# Designing a nanobody against PqqA binding protein

The target is PqqA binding protein from Pseudomonadota.

Target sequence: MNSINDCQGELIPSIARHFRFQWEEAQQAYVLLYPEGMVKLNGSAGEILSCCNGSSTVDEIIDTLEKRYPEAGGLSGDIKEFLGVAHGKQWLQFD

Starting nanobody, numbered sequentially: QVQLQESGGGLVQAGGSLRLSCAASGTFFKFADMGWYRQAPGKQREWVAGIDFKGSTEYADFVKGRFTISRDNAKNTVFLQMNSLKPEDTAVYYCNRDKDDPPLPPLPWGKGTQVTVSS

A model of the two together, with the target as the first chain:
């Protein structure tokens, strides 16, 4: 999968309308709910999607996560790669 | 680009222990969810264990509490402590991104480290 060759830092991701992003207590994880099922999200996926609020740009999301995890250094590539994969799965829409 | 180098394998008798290391060089993120995989001759590579960026762990059923994955983010290193080894654990062991959903593209695979368990 080509990740996010066209994803620019100025794009604004949001959860696609047929998914609901929420914390699921029984799973102890963030999930994406859709009419026929559920996707259980792993830790980094849940953190990134929690920032995809339809108001923040990709660059702002990167800045937020780098501030939240200051020891991480260089999150830009992994975050952009994840967003491309999530877009390909139709979990996200971009402005 | 991240480069991965596995080490710590060797020949060991059944019941023995080994500790594998996976060193990341180049740019490595402490945000990465990481896993160990193994591939025996003639078989497909299979997931063994995973650890997320916060240290939470998950294991394949066939390790049954014998293996422990850990990480040292300051050293960009992931470990696999392997106890009570069995001949069926014989394989080349590799580290990479964990088997997340959605799966991120794998990092370039390292050469792996051979584990051979004699009976």
């Amino acid at each position: 999968m080509n990740s996010i060759n066209d994803c620019q830092g100025e794009l604004i991701p949001s959860i696609a309308r047929h998914f609901r992003f929420q914390w699921e207590e029984a799973q102890q994880a963030y999930v994406l709910l859709y009419p026929e099922g559920m996707v259980k999200l792993n830790g980094s996926a849940g953190e990134i999607l929690s920032c995809c609020n339809g108001s923040s740009t990709v660059d702002e999301i990167i800045d937020t996560l780098e501030k939240r995890y200051p020891e991480a250094g260089g999150l830009s590539g992994d975050i952009k790669e994840f967003l491309g994969v999530a877009h390909g799965k139709q979990w996200l829409q971009f402005d | 680009q991240v480069q991965l180098q596995e080490s710590g394998g060797g020949l060991v008798q059944a019941g023995g222990s080994l500790r594998l290391s996976c060193a990341a060089s180049g740019t490595f993120f402490k945000f990465a969810d990481m896993g160990w995989y193994r591939q025996a001759p003639g078989k497909q590579r299979e997931w063994v264990a995973g650890i997320d960026f916060k240290g939470s762990t998950e294991y394949a059923d066939f390790v049954k509490g014998r293996f422990t994955i850990s990480r040292d983010n300051a050293k960009n290193t992931v470990f696999l402590q392997m106890n009570s080894l069995k001949p069926e654990d014989t394989a080349v062991y590799y580290c990479n991104r964990d088997k997340d959903d959605p799966p991120l593209p794998p990092l370039p695979w390292g050469k792996g480290t051979q584990v051979t368990v004699s009976s």

All structures and binding effects here are computed rather than measured, and may be mistaken.

## CDR2 and the target surface around Glu47

Problem 1. Binder Lys54, in CDR2, forms a salt bridge with target Glu47. What does the replacement K54Q do?

Solution. It is predicted to destabilize the complex, and no reliable pose emerges. Losing the charge pairing probably costs this arrangement an anchor. The starting design remains the parent sequence, the best so far, on which each trial builds.

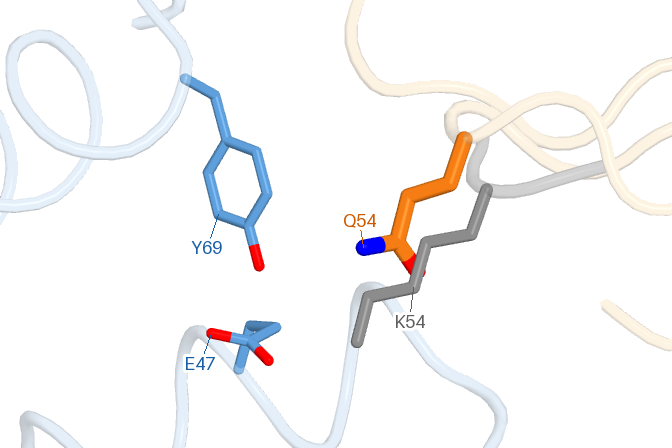
K54Q near target Glu47 and Tyr69, with the old side chain gray, the new one orange and target residues blue. In every panel, a dashed line is a polar contact in that particular model; only those that persist from model to model count as bonds in the text.

Problem 2. Binder Phe53 rests on target Gly43, Ser44, Glu47 and Tyr69, while CDR3's Pro102 meets target Phe82, Val85, Lys89 and Trp91. How do F53E and P102I fare?

Solution. Predicted binding is weaker, with an uncertain pose, and the pair is dropped. Glutamate might repel target Glu47, though either replacement could be responsible.

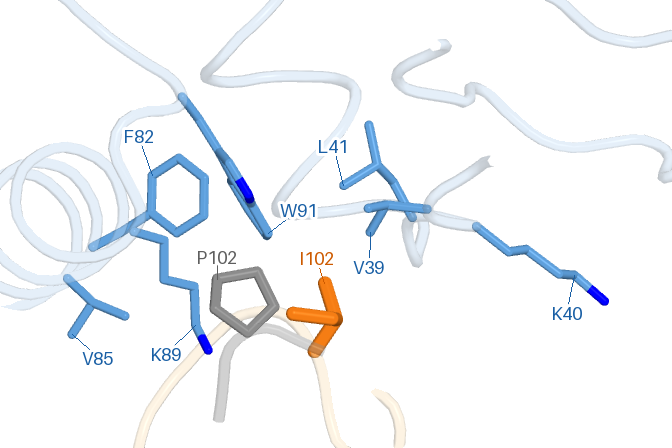
P102I near target Val39, Phe82, Val85 and Trp91.

Problem 3. In the binder, CDR1's Phe29 has no lasting target contact, and Asp52 grazes target Gly43. What follows from F29L with D52T?

Solution. The variant underperforms in silico and is discarded. Its placement is unclear, and such sparse original contacts do not explain the loss.

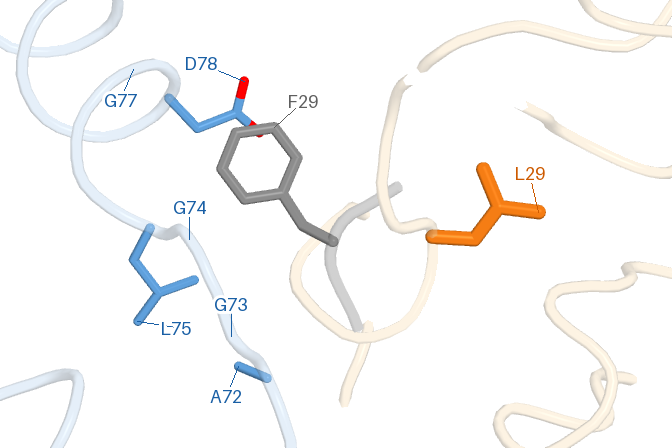
F29L, overlaid on the parent pose, near target Ala72, Leu75 and Asp78.

## CDR1 and CDR3

Problem 4. Binder Arg97, in CDR3, forms a salt bridge with target Asp78. What happens when R97L joins F29L at the largely unengaged Phe29?

Solution. The pair is predicted to diminish binding, so the parent stays. No dependable pose results. Leucine cannot make the salt bridge, but F29L may also contribute.

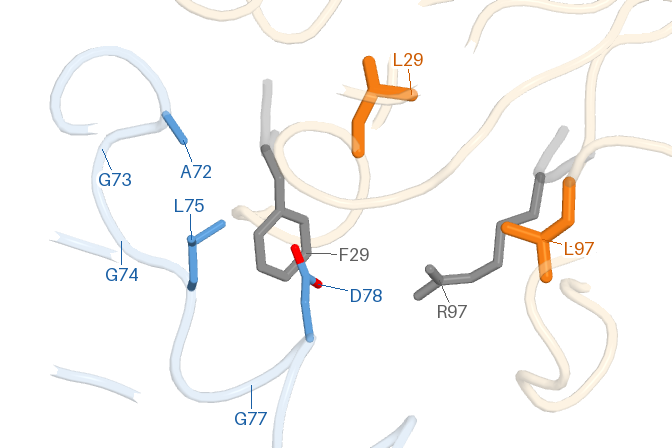
F29L and R97L, with target Leu75, Gly77 and Asp78.

Problem 5. Binder Asp101 brushes target Val39 through Asn42, Lys89 and Trp91. What comes of D101G plus F29V, at the same unengaged CDR1 position?

Solution. Predicted binding weakens, and neither is kept. The pose is unresolved; glycine may loosen CDR3, or Phe29 may support CDR1's shape.

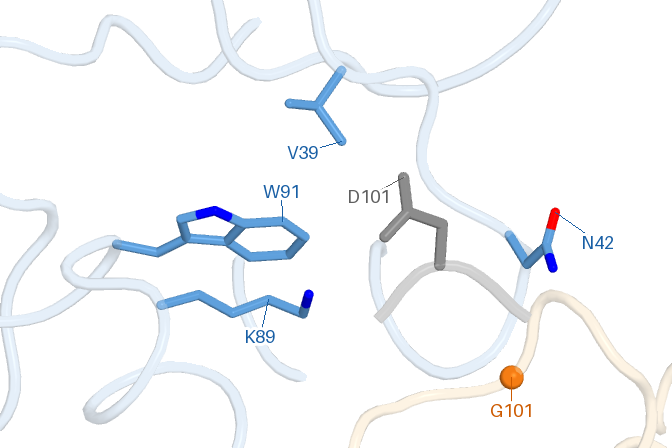
D101G, overlaid on the parent pose, near target Val39, Asn42, Lys89 and Trp91.

Problem 6. Binder Asp33 hydrogen-bonds to target Ser44, and Pro102 lies against the patch around target Trp91. What do D33L and P102G do?

Solution. They are predicted to destabilize the complex and are set aside. No trustworthy pose appears. Leucine's side chain cannot hydrogen-bond and glycine offers little packing, so both could matter.

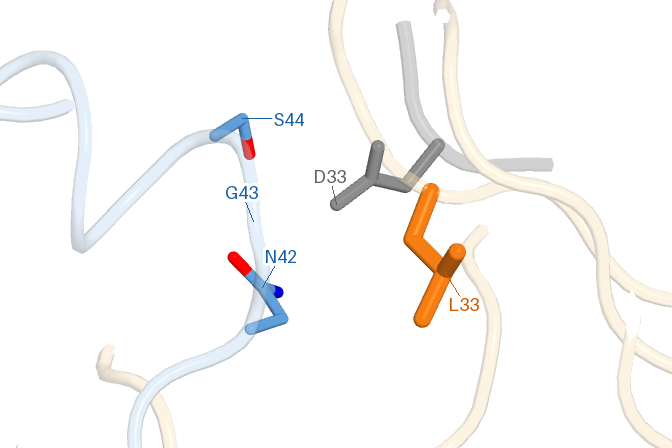
D33L near target Asn42, Gly43 and Ser44.

## The contacts of CDR2 and CDR3

Problem 7. Binder Asp52 skims target Gly43, while Phe53 covers the surface around target Ser44 and Tyr69. How does D52T with F53L compare?

Solution. It underperforms in silico, leaving the parent unchanged. The pose is doubtful. Leucine may cover this surface less well than a flat ring, although D52T is not tested alone.

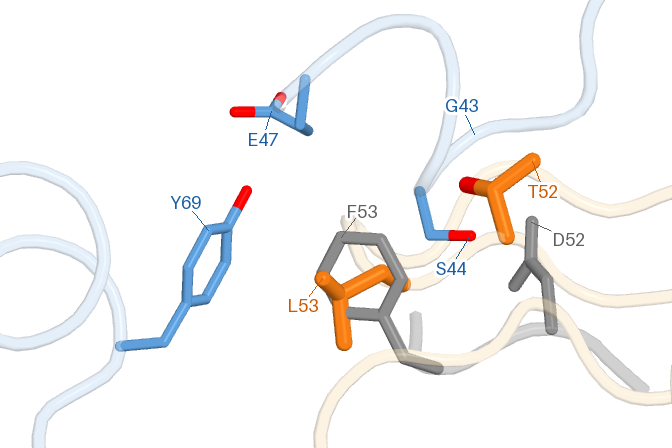
F53L and D52T near target Gly43, Ser44, Glu47 and Tyr69.

Problem 8. Binder Pro102 packs near target Phe82 and Trp91, and Pro103 lightly touches target Val85 and Lys89. What is the effect of P102G with P103G?

Solution. Predicted binding is about the same, and the parent is retained. The pose shifts, with both glycines grazing target Trp91. Binder Asp33 loses its bond to target Ser44, while binder Phe31 and Lys54 gain packing on target Asp78 and Tyr69, respectively, perhaps compensating.

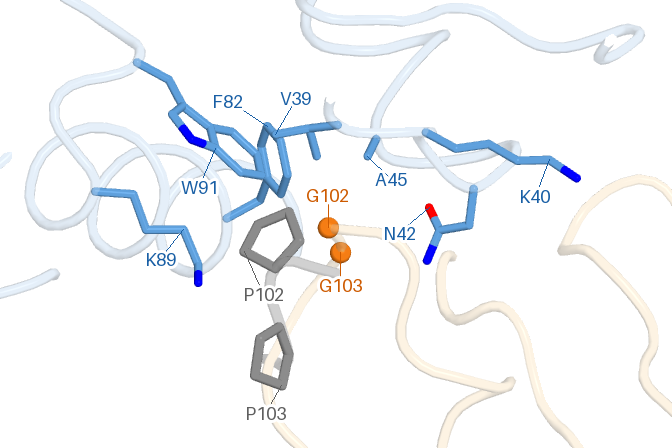
P102G and P103G near target Val39, Phe82, Lys89 and Trp91.

Problem 9. What if F29Y and P102F replace the binder's unengaged Phe29 and the proline beside target Phe82 and Trp91?

Solution. The variant roughly ties in silico and is not adopted. Binder Tyr29 brushes target Asp78; Phe102 packs on target Val39, Lys89 and Trp91, and its backbone bonds to target Asn42. These gains may be offset by losses, including binder Asp33's bond to target Ser44.

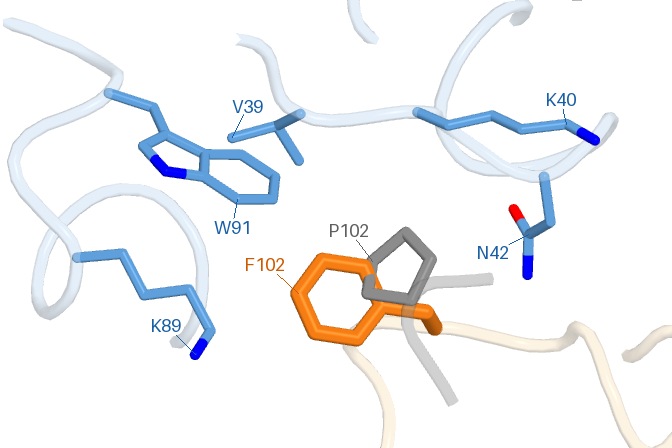
P102F near target Val39, Asn42, Lys89 and Trp91, with the old binder overlaid on the new pose.

## The target helix bearing Asp78 and Phe82

Problem 10. In CDR1, binder Phe28 barely reaches target Ala72, while Phe31 packs against target Ser44, Glu47, Ile48, Tyr69 and Leu75. What do F28Y and F31M bring?

Solution. They are predicted to boost binding, and the variant becomes the parent sequence. The pose shifts. Binder Tyr28 hydrogen-bonds to target Ser44 and packs on Asp78, Glu81 and Phe82. Binder Met31 nestles against target Ile48, Leu75 and Ile79, with backbone bonds to Ser44 and Asp78. The backbones of binder Phe29 and Lys30 also bond to target Asp78. A flexible hydrophobic side chain and a new hydroxyl may seat CDR1 better, though their contributions cannot be separated.

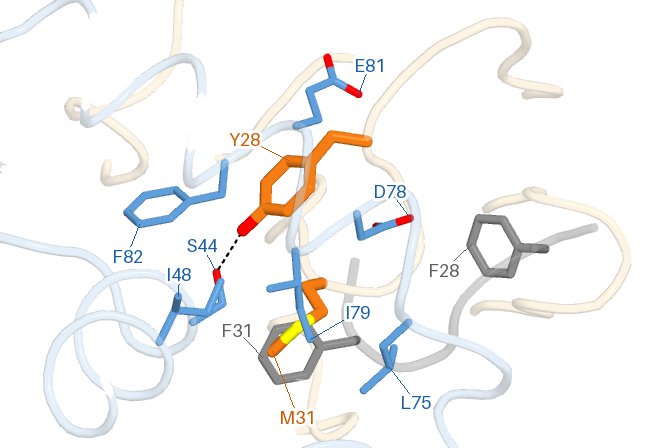
F31M and F28Y among target Ser44, Ile48, Leu75, Asp78 and Phe82.

Problem 11. Binder Leu104, in CDR3, now touches target Phe82 and Val85. What does L104W do?

Solution. Predicted binding is stronger, and the replacement is carried forward. Trp104 keeps those contacts and adds target Glu81, which binder Tyr28 no longer packs against. Binder Pro103 gains packing on target Phe82 and Val85. The broad indole ring probably covers this partly hydrophobic helix face more fully.

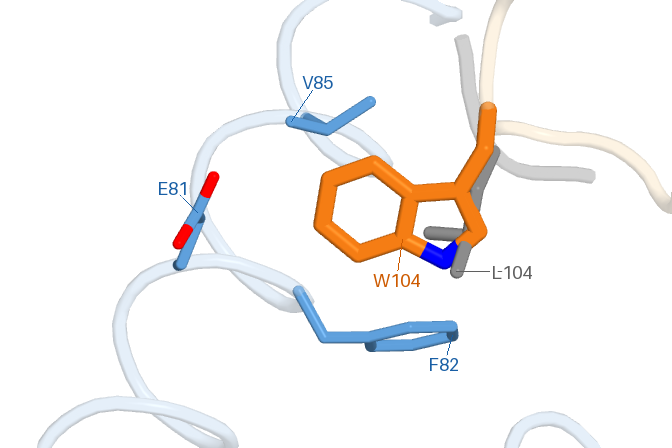
L104W beside target Glu81, Phe82 and Val85.

## Target Tyr69, Asn42 and their surroundings

Problem 12. Binder Ala32 has no steady target contact, and Lys54 now leans on target Tyr69 instead of pairing with Glu47. How do A32R and K54I fare?

Solution. Together they are predicted to stabilize the complex greatly, and both enter the parent sequence. Binder Arg32 makes no steady contact either, and Ile54 still packs on target Tyr69. Binder Asp101 and Pro102 gain backbone bonds to target Asn42, while Tyr28 loses its bond to target Ser44. With the salt bridge already gone, a hydrophobic side chain may suit position 54, but local contacts hardly explain so large a gain.

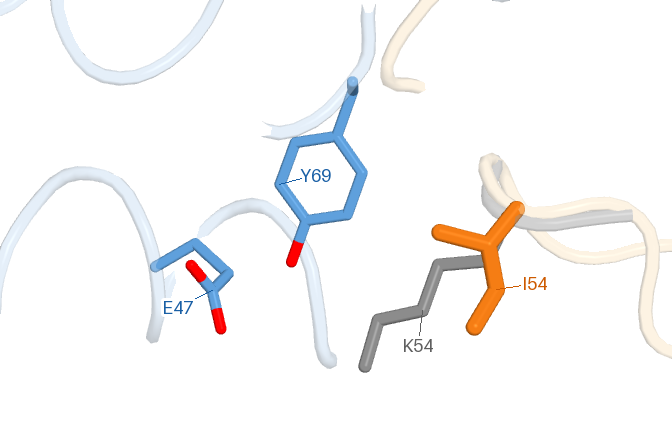
K54I near target Glu47 and Tyr69.

Problem 13. Binder Asp100 grazes target Asn42, and Pro103 now sits among target Leu41, Ala45, Phe82 and Trp91. What results from D100P with P103R?

Solution. Predicted binding is far weaker, and the parent stands. No credible pose emerges. Arginine probably suits that hydrophobic pocket poorly, and the new proline may distort CDR3.

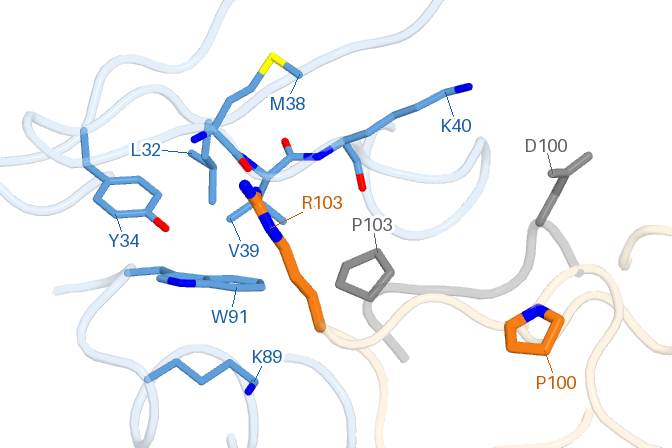
P103R and D100P, overlaid on the parent pose, near target Tyr34, Met38, Val39 and Trp91.

Problem 14. Binder Phe53 and Ile54 both contact target Tyr69, with Phe53 also covering target Gly43 and Ser44. What about F53L with I54L?

Solution. The pair underperforms badly in silico and is dropped. The pose is uncertain. Both positions stay hydrophobic, suggesting that shape matters at one or both.

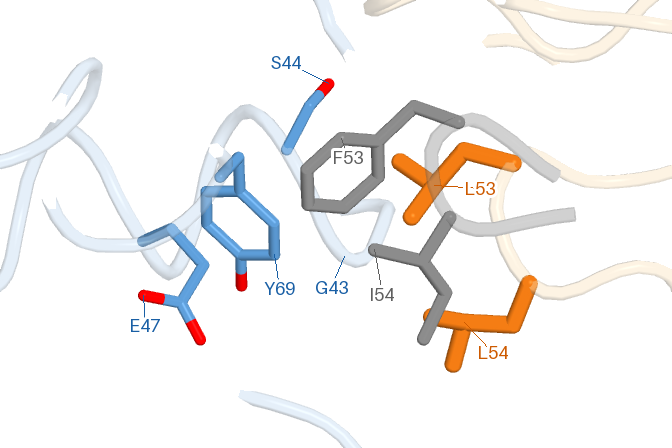
F53L and I54L near target Gly43, Ser44, Glu47 and Tyr69.

## CDR1 and its neighbours

Problem 15. Binder Phe29 and Asp33 only brush target Asp78 and Asn42, respectively. What do F29S and D33Y do?

Solution. They are predicted to diminish binding sharply, and neither is kept. The binder has no reliable placement. These light contacts explain little, though tyrosine might crowd the interface.

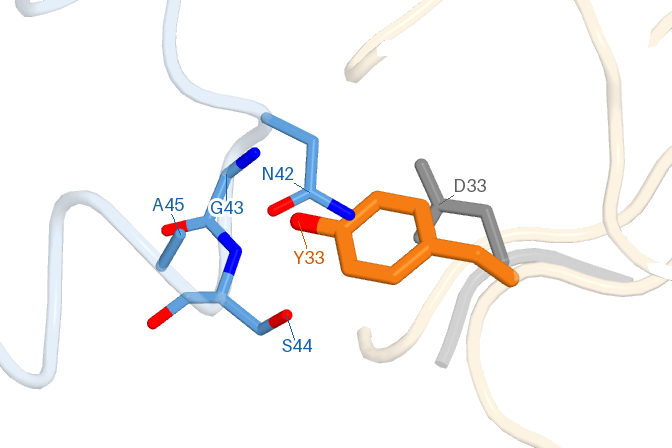
D33Y, overlaid on the parent pose, near target Asn42, Gly43, Ser44 and Ala45.

Problem 16. Binder Lys30 packs on target Leu75 and bonds through its backbone to Asp78; binder Phe53 covers target Gly43, Ser44 and Tyr69. How does K30R with F53Q compare?

Solution. Predicted binding falls steeply, so the parent stays. Binder Arg30 reaches target Tyr69, Ala72 and Leu75, but Gln53 retains only target Gly43. The backbones at binder positions 30 and 31 lose their bonds to target Asp78. Removing the ring may unseat both loops, although K30R could share responsibility.

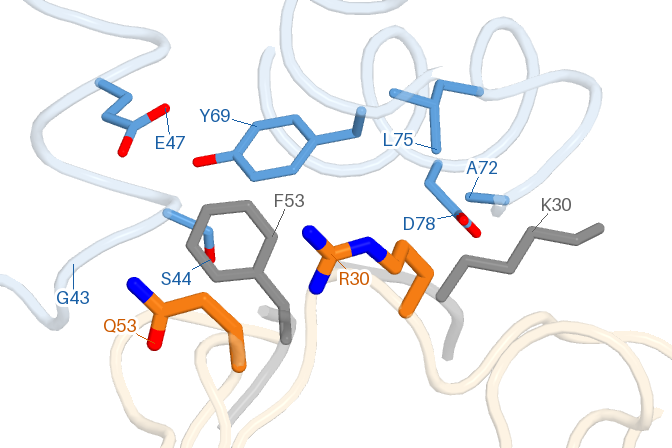
K30R and F53Q near target Gly43, Ser44, Tyr69, Ala72, Leu75 and Asp78.

Problem 17. Binder Lys30 and Met31 both touch target Leu75, and Met31 also meets target Ile48 and Ile79. What follows from K30R with M31F?

Solution. The variant is predicted to destabilize the complex and is discarded. Binder Arg30 bonds to the backbone of target Ala72, and Phe31 keeps methionine's contacts while adding target Leu65 and Tyr69. However, binder Pro102 loses its backbone bond to target Asn42. Added bulk may disturb the fit elsewhere.

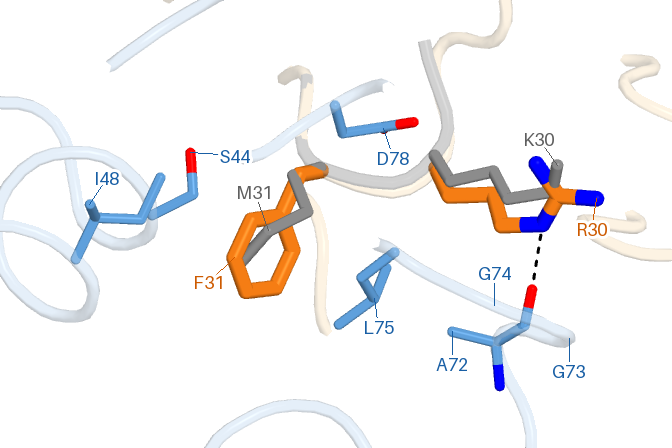
M31F and K30R near target Ser44, Ile48, Ala72, Leu75 and Asp78.

Problem 18. Binder Tyr28 rests on target Gly77 and Asp78, and CDR3's Pro105 on target Val85. What do Y28F and P105S do?

Solution. Predicted binding is much weaker, and the parent is kept. Binder Phe28 packs on target Asp78 and Glu81, Ser105 has no steady contact, and Met31 loses target Ile79. Losing proline's packing and rigidity, tyrosine's hydroxyl, or both may be the cause.

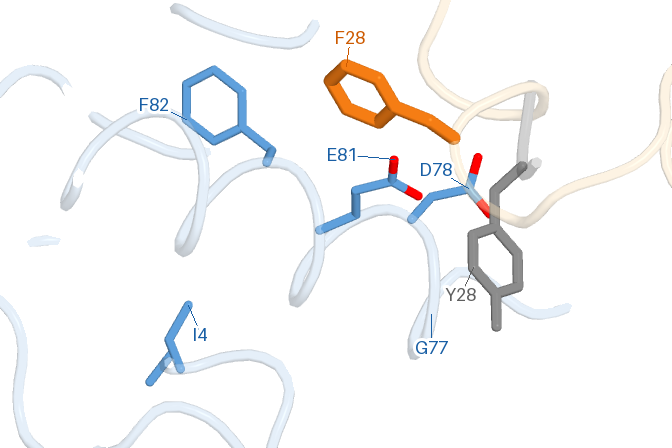
Y28F near target Gly77, Asp78, Glu81 and Phe82.

## The complex as a whole

The best design comes from trial 12 and carries F28Y, F31M, A32R, K54I and L104W. It far outperforms the start in silico, with a confidently modelled interface.

Final sequence: QVQLQESGGGLVQAGGSLRLSCAASGTYFKMRDMGWYRQAPGKQREWVAGIDFIGSTEYADFVKGRFTISRDNAKNTVFLQMNSLKPEDTAVYYCNRDKDDPPWPPLPWGKGTQVTVSS

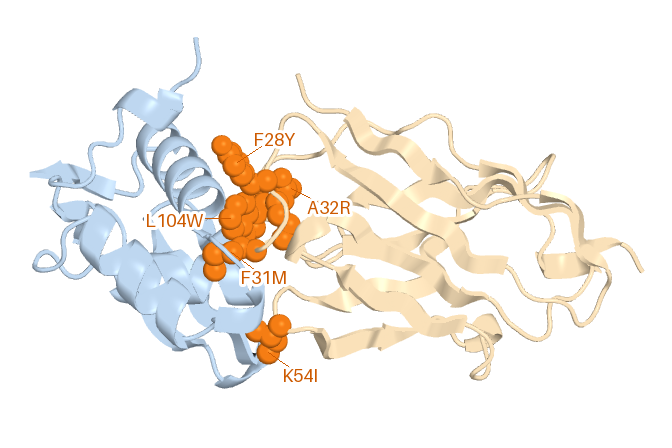
The final complex, with the target pale blue, the binder pale orange and side chains that differ from the start as orange spheres.

## What the target wants

The predictions favor hydrophobic packing secured by backbone hydrogen bonds. In the binder's CDR1, they favor Tyr28 against target Gly77 and Asp78, and flexible Met31 among target Ile48, Leu75 and Ile79, with backbones 30 and 31 bonded to target Asp78. In CDR2, they favor aromatic Phe53 and branched Ile54 against target Tyr69. Binder Arg32 accompanies Ile54, but its role is unexplained.

In CDR3, backbones 101 and 102 hold target Asn42, Pro103 occupies the hydrophobic pocket by target Trp91, and Pro105 covers target Val85. Position 104 favors a large aromatic: in the final model, Trp104 packs on target Ile48, Asp78 and Phe82 and hydrogen-bonds to Asn42 and Ser44.

The predictions discourage replacing binder Phe53, shrinking Phe29, putting large hydrophobic or aromatic groups at 33, or placing a charge at 103. Each of these was tried only alongside another replacement, so the warnings remain tentative.